# A nanobody against a bacterial type 11 methyltransferase domain

The target is a bacterial protein containing a methyltransferase type 11 domain. The site lies mostly on β-strands and partly on loops, and it mixes hydrophobic side chains with lysines and acidic residues. The binder is a 117-residue nanobody, numbered sequentially rather than by an antibody scheme. All structures and binding outcomes here are computational predictions, and none has been measured.

Target sequence: MKILDVGCGAAKKEGATGIDVSSYPCVDIVYDLNKYPWPIPDSSFDIALCKDVVEHLDNVIGMMEELHRVLKSGGKIIIYTPHFSNPNSFRDPTHKHHFSYGTFDYFTGDISYPVYSKKKFKMLKKEFIFIKPYALGKWLAKLSTVRYEKYYCHRSPPHGLYFEIEVIK

Starting nanobody: QVQLAESGGGLVQPGGSLRLSCSASGGIDDFLLIGWYRQAPGKQRELVASIFLTGTSITNYADSVKGRFTISRDNVEKRVYLEMNNLKPEDTAVYYCNALRRFDFYWGQGTQVTVSS

Structure prediction before any mutation:
């Protein structure tokens, strides 16, 4: 199982191949993720780990299409990013994008609008992530994700969003 | 708190078979990936086999075990198995179950497999 750690920084996942613009010792591929193509062969990885990276990139569509290229068919994209209702989404001045529960539905086709890419994806999991186990927002999101995000997320924001997305080739 | 448990290790003659089993204290349904690693004395831990538990089920095998080992999931018992056939002395190692949930890896305590006449 080959794992790509996208935007790995100084703390690459053990056993992964790390790609980052910064030249920390653990980074295997020093590269600007905003430049395509990445220096990675087609269909060479099984999993791409994207923790706290998508919000920094210039082009969300470009990142998703590049991940589609470098992953094998049935490969998995794992994304964690701050939720727009959490101050952490706006605190870092290098954040370029702010994300909702439904943002990646525009790639998987689980929406009433046209998708933004010809590349095929499948949504496997979407979760609001709460650090505190008894947060009111966690319970409200279990009752209805739509109502929680529409009416209540600012009063009890999640820490972030977690997505598992499959590449279909 | 996730705890992984391995079973099925033991002593077997060359050419024999064993089946390893992996389970998790809270069940395996939340994991993206479960795999088997092995570590022989004085060697680095190496991947043996892995399986995606979500979406399209894809398996991966080390070249040294292809055609001899099979990884599978039992959806009824909520376990992942490693069927090891035609065992060789070089397969002697401690075998570890490993699981990925979100961005975190979890490890079992290991089970000894010894292939000796």

Each design applies one or more swaps to the reference, the best nanobody up to that point, and is compared with it.

1. R102L replaces a CDR3 arginine that forms a salt bridge with the target's Glu127 and lies against its Tyr162. The design ranks far worse, and the starting nanobody remains the reference. No reliable binding pose emerges, so there are no new contacts to read. Leucine is shorter and uncharged, and losing the pairing with Glu127 is the likely cause.

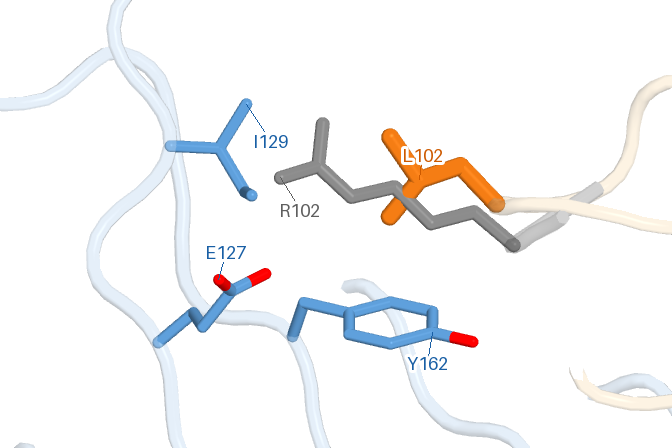
R102L beside Glu127, Ile129 and Tyr162, with the old side chain gray, the new one orange and target residues blue. In every panel, a dashed line is a polar contact in that particular model; the description keeps to bonds found in a majority of the models.

2. F103Y adds a hydroxyl to the next CDR3 residue. Phe103 makes a backbone hydrogen bond to the target's Lys13 and nestles among its Leu49, Cys50, Lys51, Ile78, Ile79, Tyr80 and Tyr162. The modelled interface deteriorates, and the swap is dropped. The tyrosine hydrogen-bonds to the target's Asp5 and touches Lys13, Leu49 and Lys51, but gives up the backbone bond and the remaining packing. This largely hydrophobic pocket probably cannot take the hydroxyl without displacing the ring.

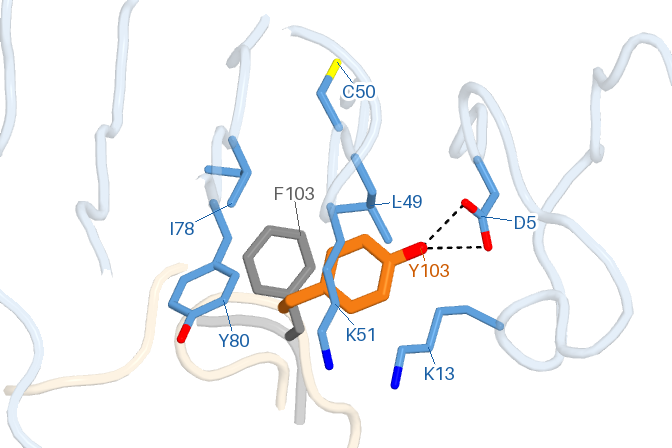
F103Y with the target's Asp5, Lys13, Leu49, Cys50, Lys51, Ile78 and Tyr80.

3. F31L shrinks a CDR1 residue that has no consistent contact with the target. Predicted affinity is higher, and this design becomes the reference. Leu31 stays clear of the target too, but its neighbor Asp30 gains a salt bridge with the target's Lys125, while also coming near the like-charged Glu127. The benefit seems indirect, perhaps arising from a change in how the loop settles.

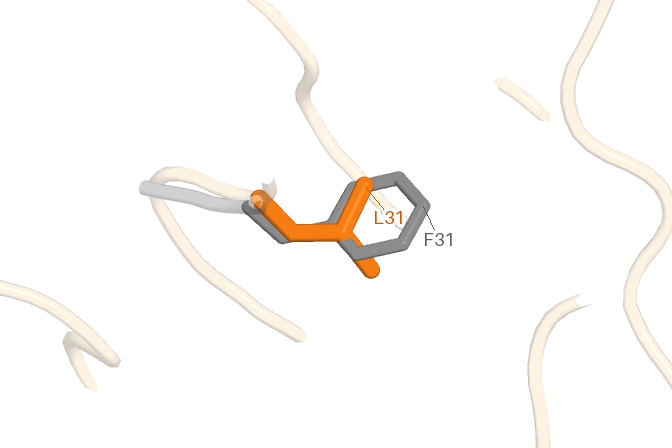
F31L, with no target residue near enough to be drawn.

4. S50D and I58T are made together in CDR2, where Ser50 touches the target's Met1 and Ile58 rests on its Gly74. The modelled interaction gets stronger, and both swaps pass into the reference. Asp50 keeps the Met1 contact and adds a hydrogen bond to that residue's backbone. Thr58 touches Met1 instead of Gly74, and the nanobody's framework Leu47 lets go of Met1. A better hold on the start of the target chain is a plausible reason, though this design cannot divide the credit.

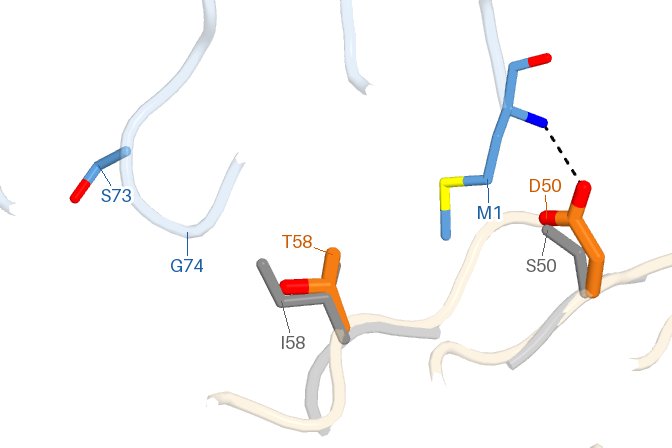
S50D and I58T around the target's Met1, Ser73 and Gly74.

5. L100G removes a CDR3 side chain that only grazes the target's Ile47. The design ranks much worse and is discarded. It has no dependable pose, which so faint a contact does not explain. Leu100 may support the shape of CDR3, whereas glycine would leave a gap and loosen the backbone.

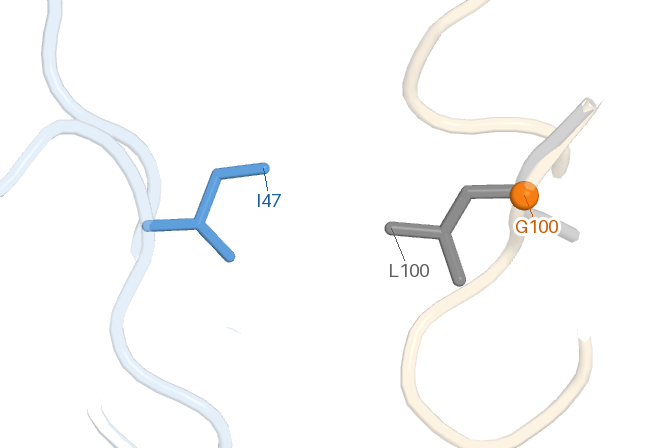
L100G laid onto the reference pose, near the target's Ile47.

6. T56I changes a CDR2 threonine that makes backbone hydrogen bonds to the target's Lys76 and Glu166, and a side-chain hydrogen bond to Glu166. Predicted affinity is far lower, so Thr56 stays. The isoleucine merely brushes Glu166, and all those bonds are gone. It has no hydroxyl to offer the carboxylate, and its extra bulk may push the backbone out of reach.

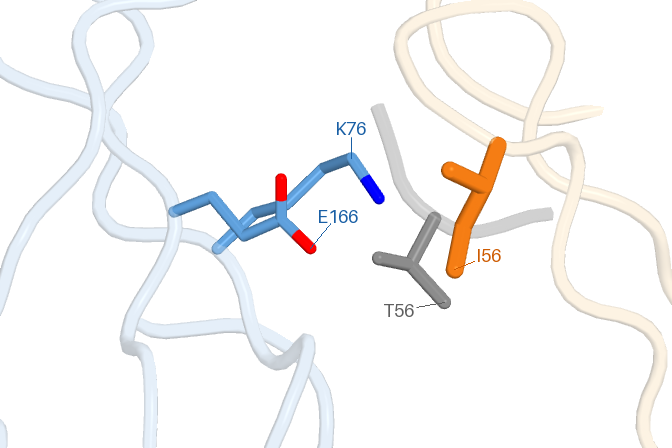
T56I next to the target's Lys76 and Glu166.

7. T56D and F103L combine a CDR2 swap with one in CDR3. Thr56 bonds to the target's Lys76 and Glu166, while Phe103 fills the pocket around its Leu49, Ile78 and Tyr80. The modelled interaction gets weaker, and neither swap is kept. Asp56 retains only the backbone bond to Glu166 and brings a negative charge close to it. Leu103 keeps the Lys13 bond and part of the packing but no longer reaches Cys50, Ile79 or Tyr162, while the nanobody's Arg102 gains contact with the target's Ile129. Charge repulsion, an underfilled pocket or both could be responsible.

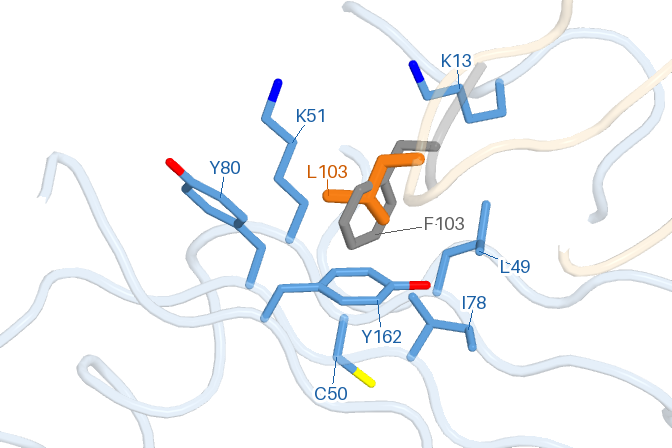
F103L among the target's Lys13, Leu49, Cys50, Lys51, Ile78, Tyr80 and Tyr162.

8. T56S takes the methyl group from the threonine that bonds to the target's Lys76 and Glu166. The design ranks about the same, and the reference is unchanged. Serine loses the Lys76 bond but holds Glu166 through both backbone and side chain. Taken with the isoleucine and aspartate variants, this suggests that a small, neutral hydroxyl facing Glu166 is what counts.

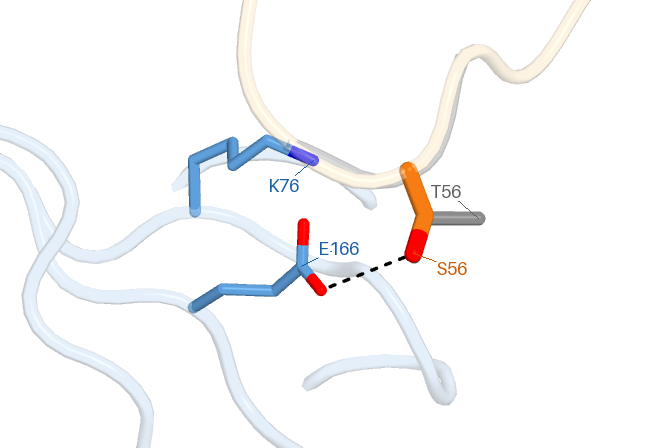
T56S beside the target's Lys76 and Glu166.

9. F52Y and D104E each extend a side chain. Phe52 in CDR2 lies against the target's Met1, Asp46, Ile47 and Lys76, and Asp104 in CDR3 forms a salt bridge with its Lys13. The modelled interface deteriorates, so the pair is set aside. Tyr52 keeps the packing and adds a hydrogen bond to the Asp46 backbone, and Glu104 keeps the salt bridge. The nanobody's Phe105, however, loses a contact with Lys13. These modest changes do not clearly explain the result or single out either swap.

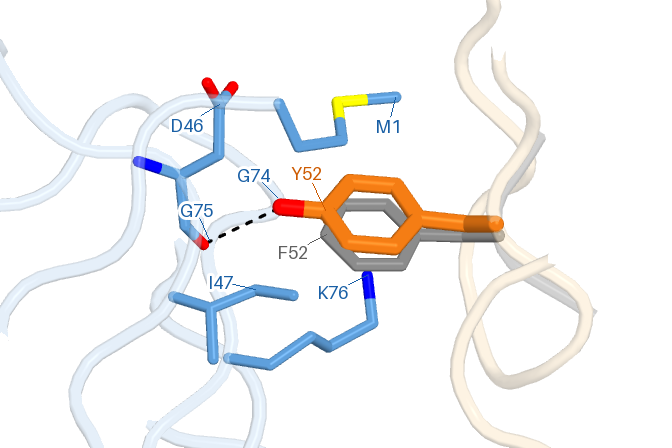
F52Y with the target's Met1, Asp46, Ile47, Gly74, Gly75 and Lys76.

10. D50S restores the original serine while leaving Thr58 in place. The outgoing aspartate touches the target's Met1 and hydrogen-bonds to its backbone. Predicted affinity is lower, and Asp50 is retained. Serine still touches Met1 without the bond, and the nanobody's Leu47 returns to Met1 as Thr58 leaves it. This isolates a contribution from Asp50, probably because its carboxylate accepts a hydrogen bond that the shorter serine does not.

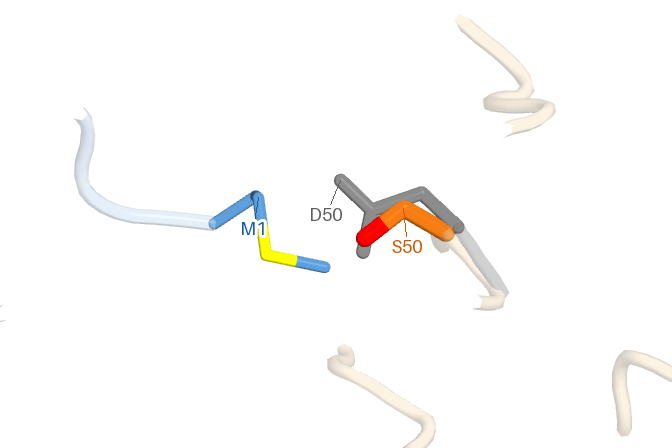
D50S next to the target's Met1.

11. F52Q puts a flexible amide in place of the ring that rests on the target's Met1, Asp46, Ile47 and Lys76. This design ranks far worse and is not pursued. The model finds no convincing pose for it. Glutamine presumably lacks the broad, flat face needed to cover that patch, a face that tyrosine preserves.

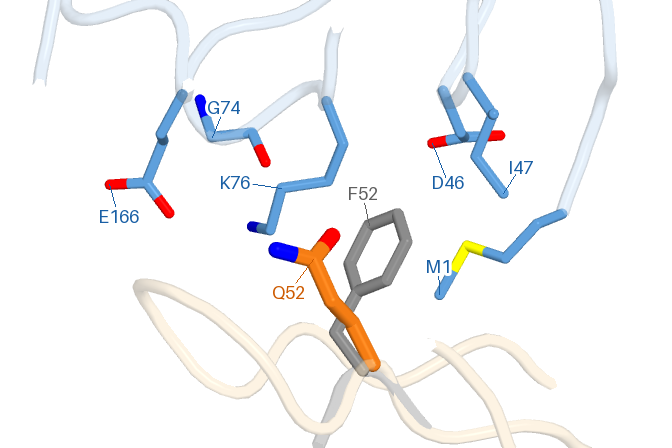
F52Q laid onto the reference pose, with the target's Met1, Asp46, Ile47, Gly74, Lys76 and Glu166.

12. T54S trims a CDR2 threonine whose contact is a backbone hydrogen bond to the target's Lys76. The modelled interface improves, making this design the reference. Ser54 keeps that bond and gains a side-chain hydrogen bond to the target's Glu164. Without the methyl group, the hydroxyl is probably freer to turn toward the carboxylate.

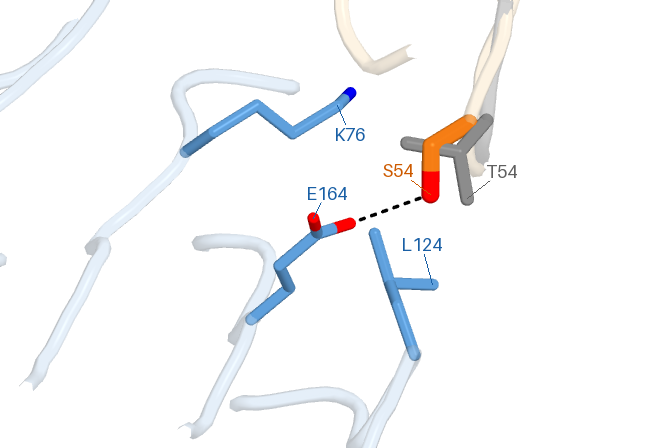
T54S near the target's Lys76, Leu124 and Glu164.

13. L100V and R102P both alter CDR3, where Leu100 skims the target's Ile47 and Arg102 engages its Glu127 and Tyr162. The design ranks much worse, and both swaps are dropped. No trustworthy pose is obtained. Proline removes the positive charge and constrains the backbone, which might suffice given the R102L result, but the effect of valine cannot be separated out.

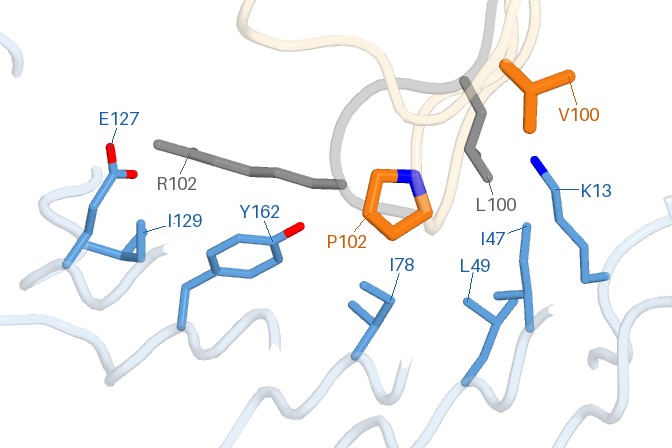
L100V and R102P with the target's Lys13, Ile47, Leu49, Ile78, Glu127, Ile129 and Tyr162.

14. F103T puts a small polar residue in place of the ring enclosed by the target's pocket, from Leu49 across to Tyr162. The modelled interaction gets weaker, and Phe103 stays. Threonine keeps the backbone bond to Lys13 but packs only against Lys51. Elsewhere, the nanobody's Leu32 reaches Glu164 and its Arg102 reaches Ile129, while its Phe105 leaves Lys13. The added contacts apparently cannot make up for a mostly empty pocket.

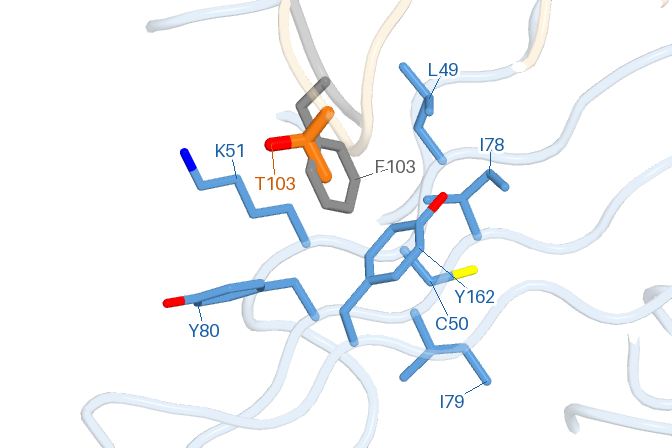
F103T facing the target's Leu49, Cys50, Lys51, Ile78, Ile79, Tyr80 and Tyr162.

15. G55I and F103Y enlarge a CDR2 glycine that lightly touches the target's Lys76, Leu124 and Glu166, along with the CDR3 ring in the hydrophobic pocket. Predicted affinity is much lower, and the reference stands. Ile55 makes no lasting target contact, and Tyr103 touches only the target's Lys51, Tyr80 and Tyr162. The nanobody's Leu32 and Ser54 both lose Lys76, and its Asp30 moves away from Glu127. F103Y alone is unfavorable in design 2, and isoleucine may add to the cost by distorting the CDR2 turn, though it is never tested alone.

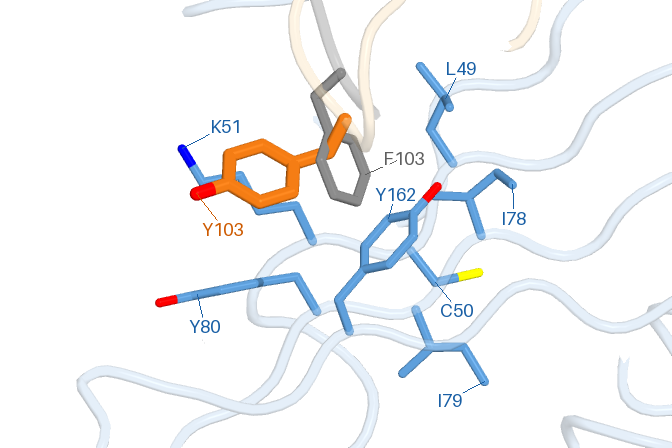
F103Y with the target's Leu49, Cys50, Lys51, Ile78, Ile79, Tyr80 and Tyr162.

16. L100Y installs a large ring where leucine makes only glancing contact with the target's Ile47. The design ranks worse, so Leu100 is kept. The tyrosine just reaches the target's Leu49, and the nanobody's Asp30 gains a backbone hydrogen bond to Lys125. However, its Leu33 and Thr58 lose Met1, and its Asp104 loses the Lys13 salt bridge. These scattered changes, together with the glycine result, suggest that leucine is the size that seats the surrounding loops well.

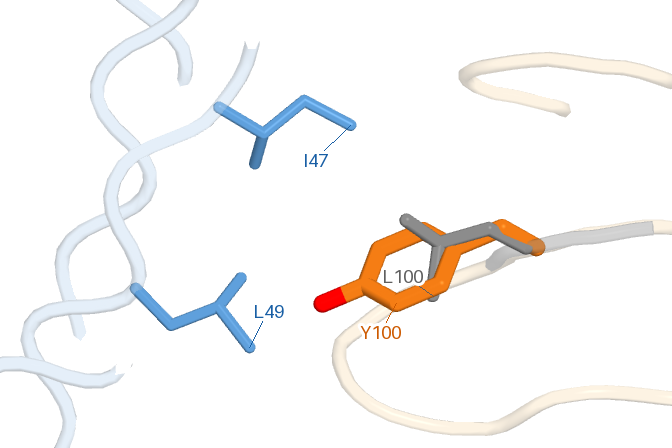
L100Y near the target's Ile47 and Leu49.

17. R102W substitutes a bulky aromatic residue for the arginine that pairs with the target's Glu127 and leans on its Tyr162. The modelled interface deteriorates sharply, and the swap is rejected. Tryptophan packs against the target's Ile129 and Tyr162 but forms no salt bridge. Like leucine and proline, it lacks a positive charge, and hydrophobic contact seems a poor substitute here.

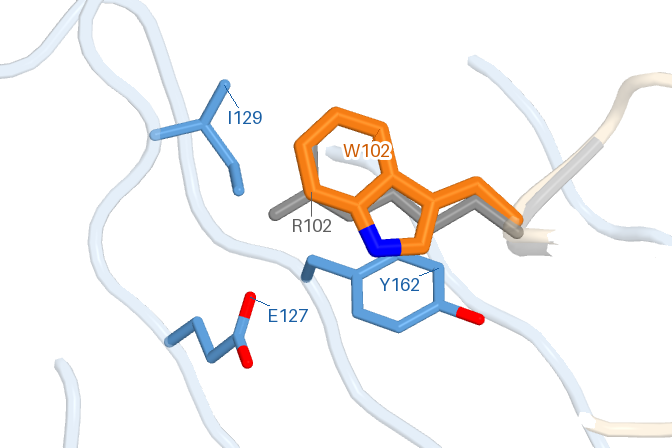
R102W beside the target's Glu127, Ile129 and Tyr162.

The best nanobody overall is design 12, which carries F31L, S50D, T54S and I58T. It ranks far better than the start, and its interface is predicted with confidence.

Final nanobody: QVQLAESGGGLVQPGGSLRLSCSASGGIDDLLLIGWYRQAPGKQRELVADIFLSGTSTTNYADSVKGRFTISRDNVEKRVYLEMNNLKPEDTAVYYCNALRRFDFYWGQGTQVTVSS

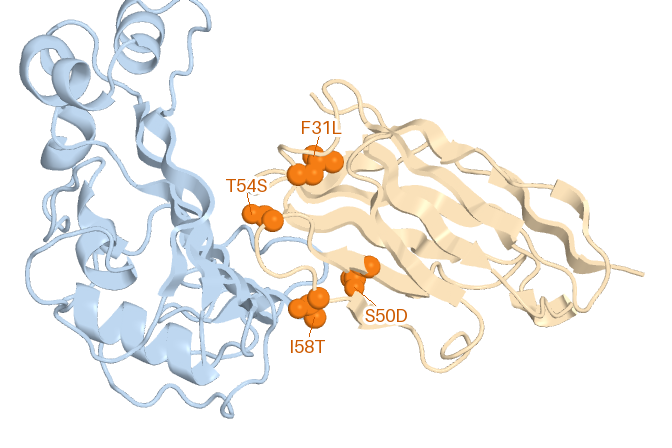
The final complex, with the target pale blue, the nanobody pale orange and side chains that differ from the start shown as orange spheres.

In CDR3, the predictions favor phenylalanine at 103 to fill the target's pocket around Leu49, Ile78 and Tyr80, and a positive arginine at 102 to meet Glu127. Leucine is preferred at 100, apparently as a support. In CDR2, they favor phenylalanine at 52 over the target's Met1 and Ile47, aspartate at 50 for the Met1 backbone, serine at 54 for Glu164, and threonine or serine at 56 for Glu166. In CDR1, leucine at 31 is preferred to phenylalanine and comes with a salt bridge from Asp30 to the target's Lys125.

The predictions argue against an uncharged residue at 102, a smaller or hydroxyl-bearing one at 103, a much smaller or larger one at 100, a flexible polar one at 52 and a hydrophobic one at 56. An acid at 56 and bulk at 55 are also suspect, although each appears only alongside another swap.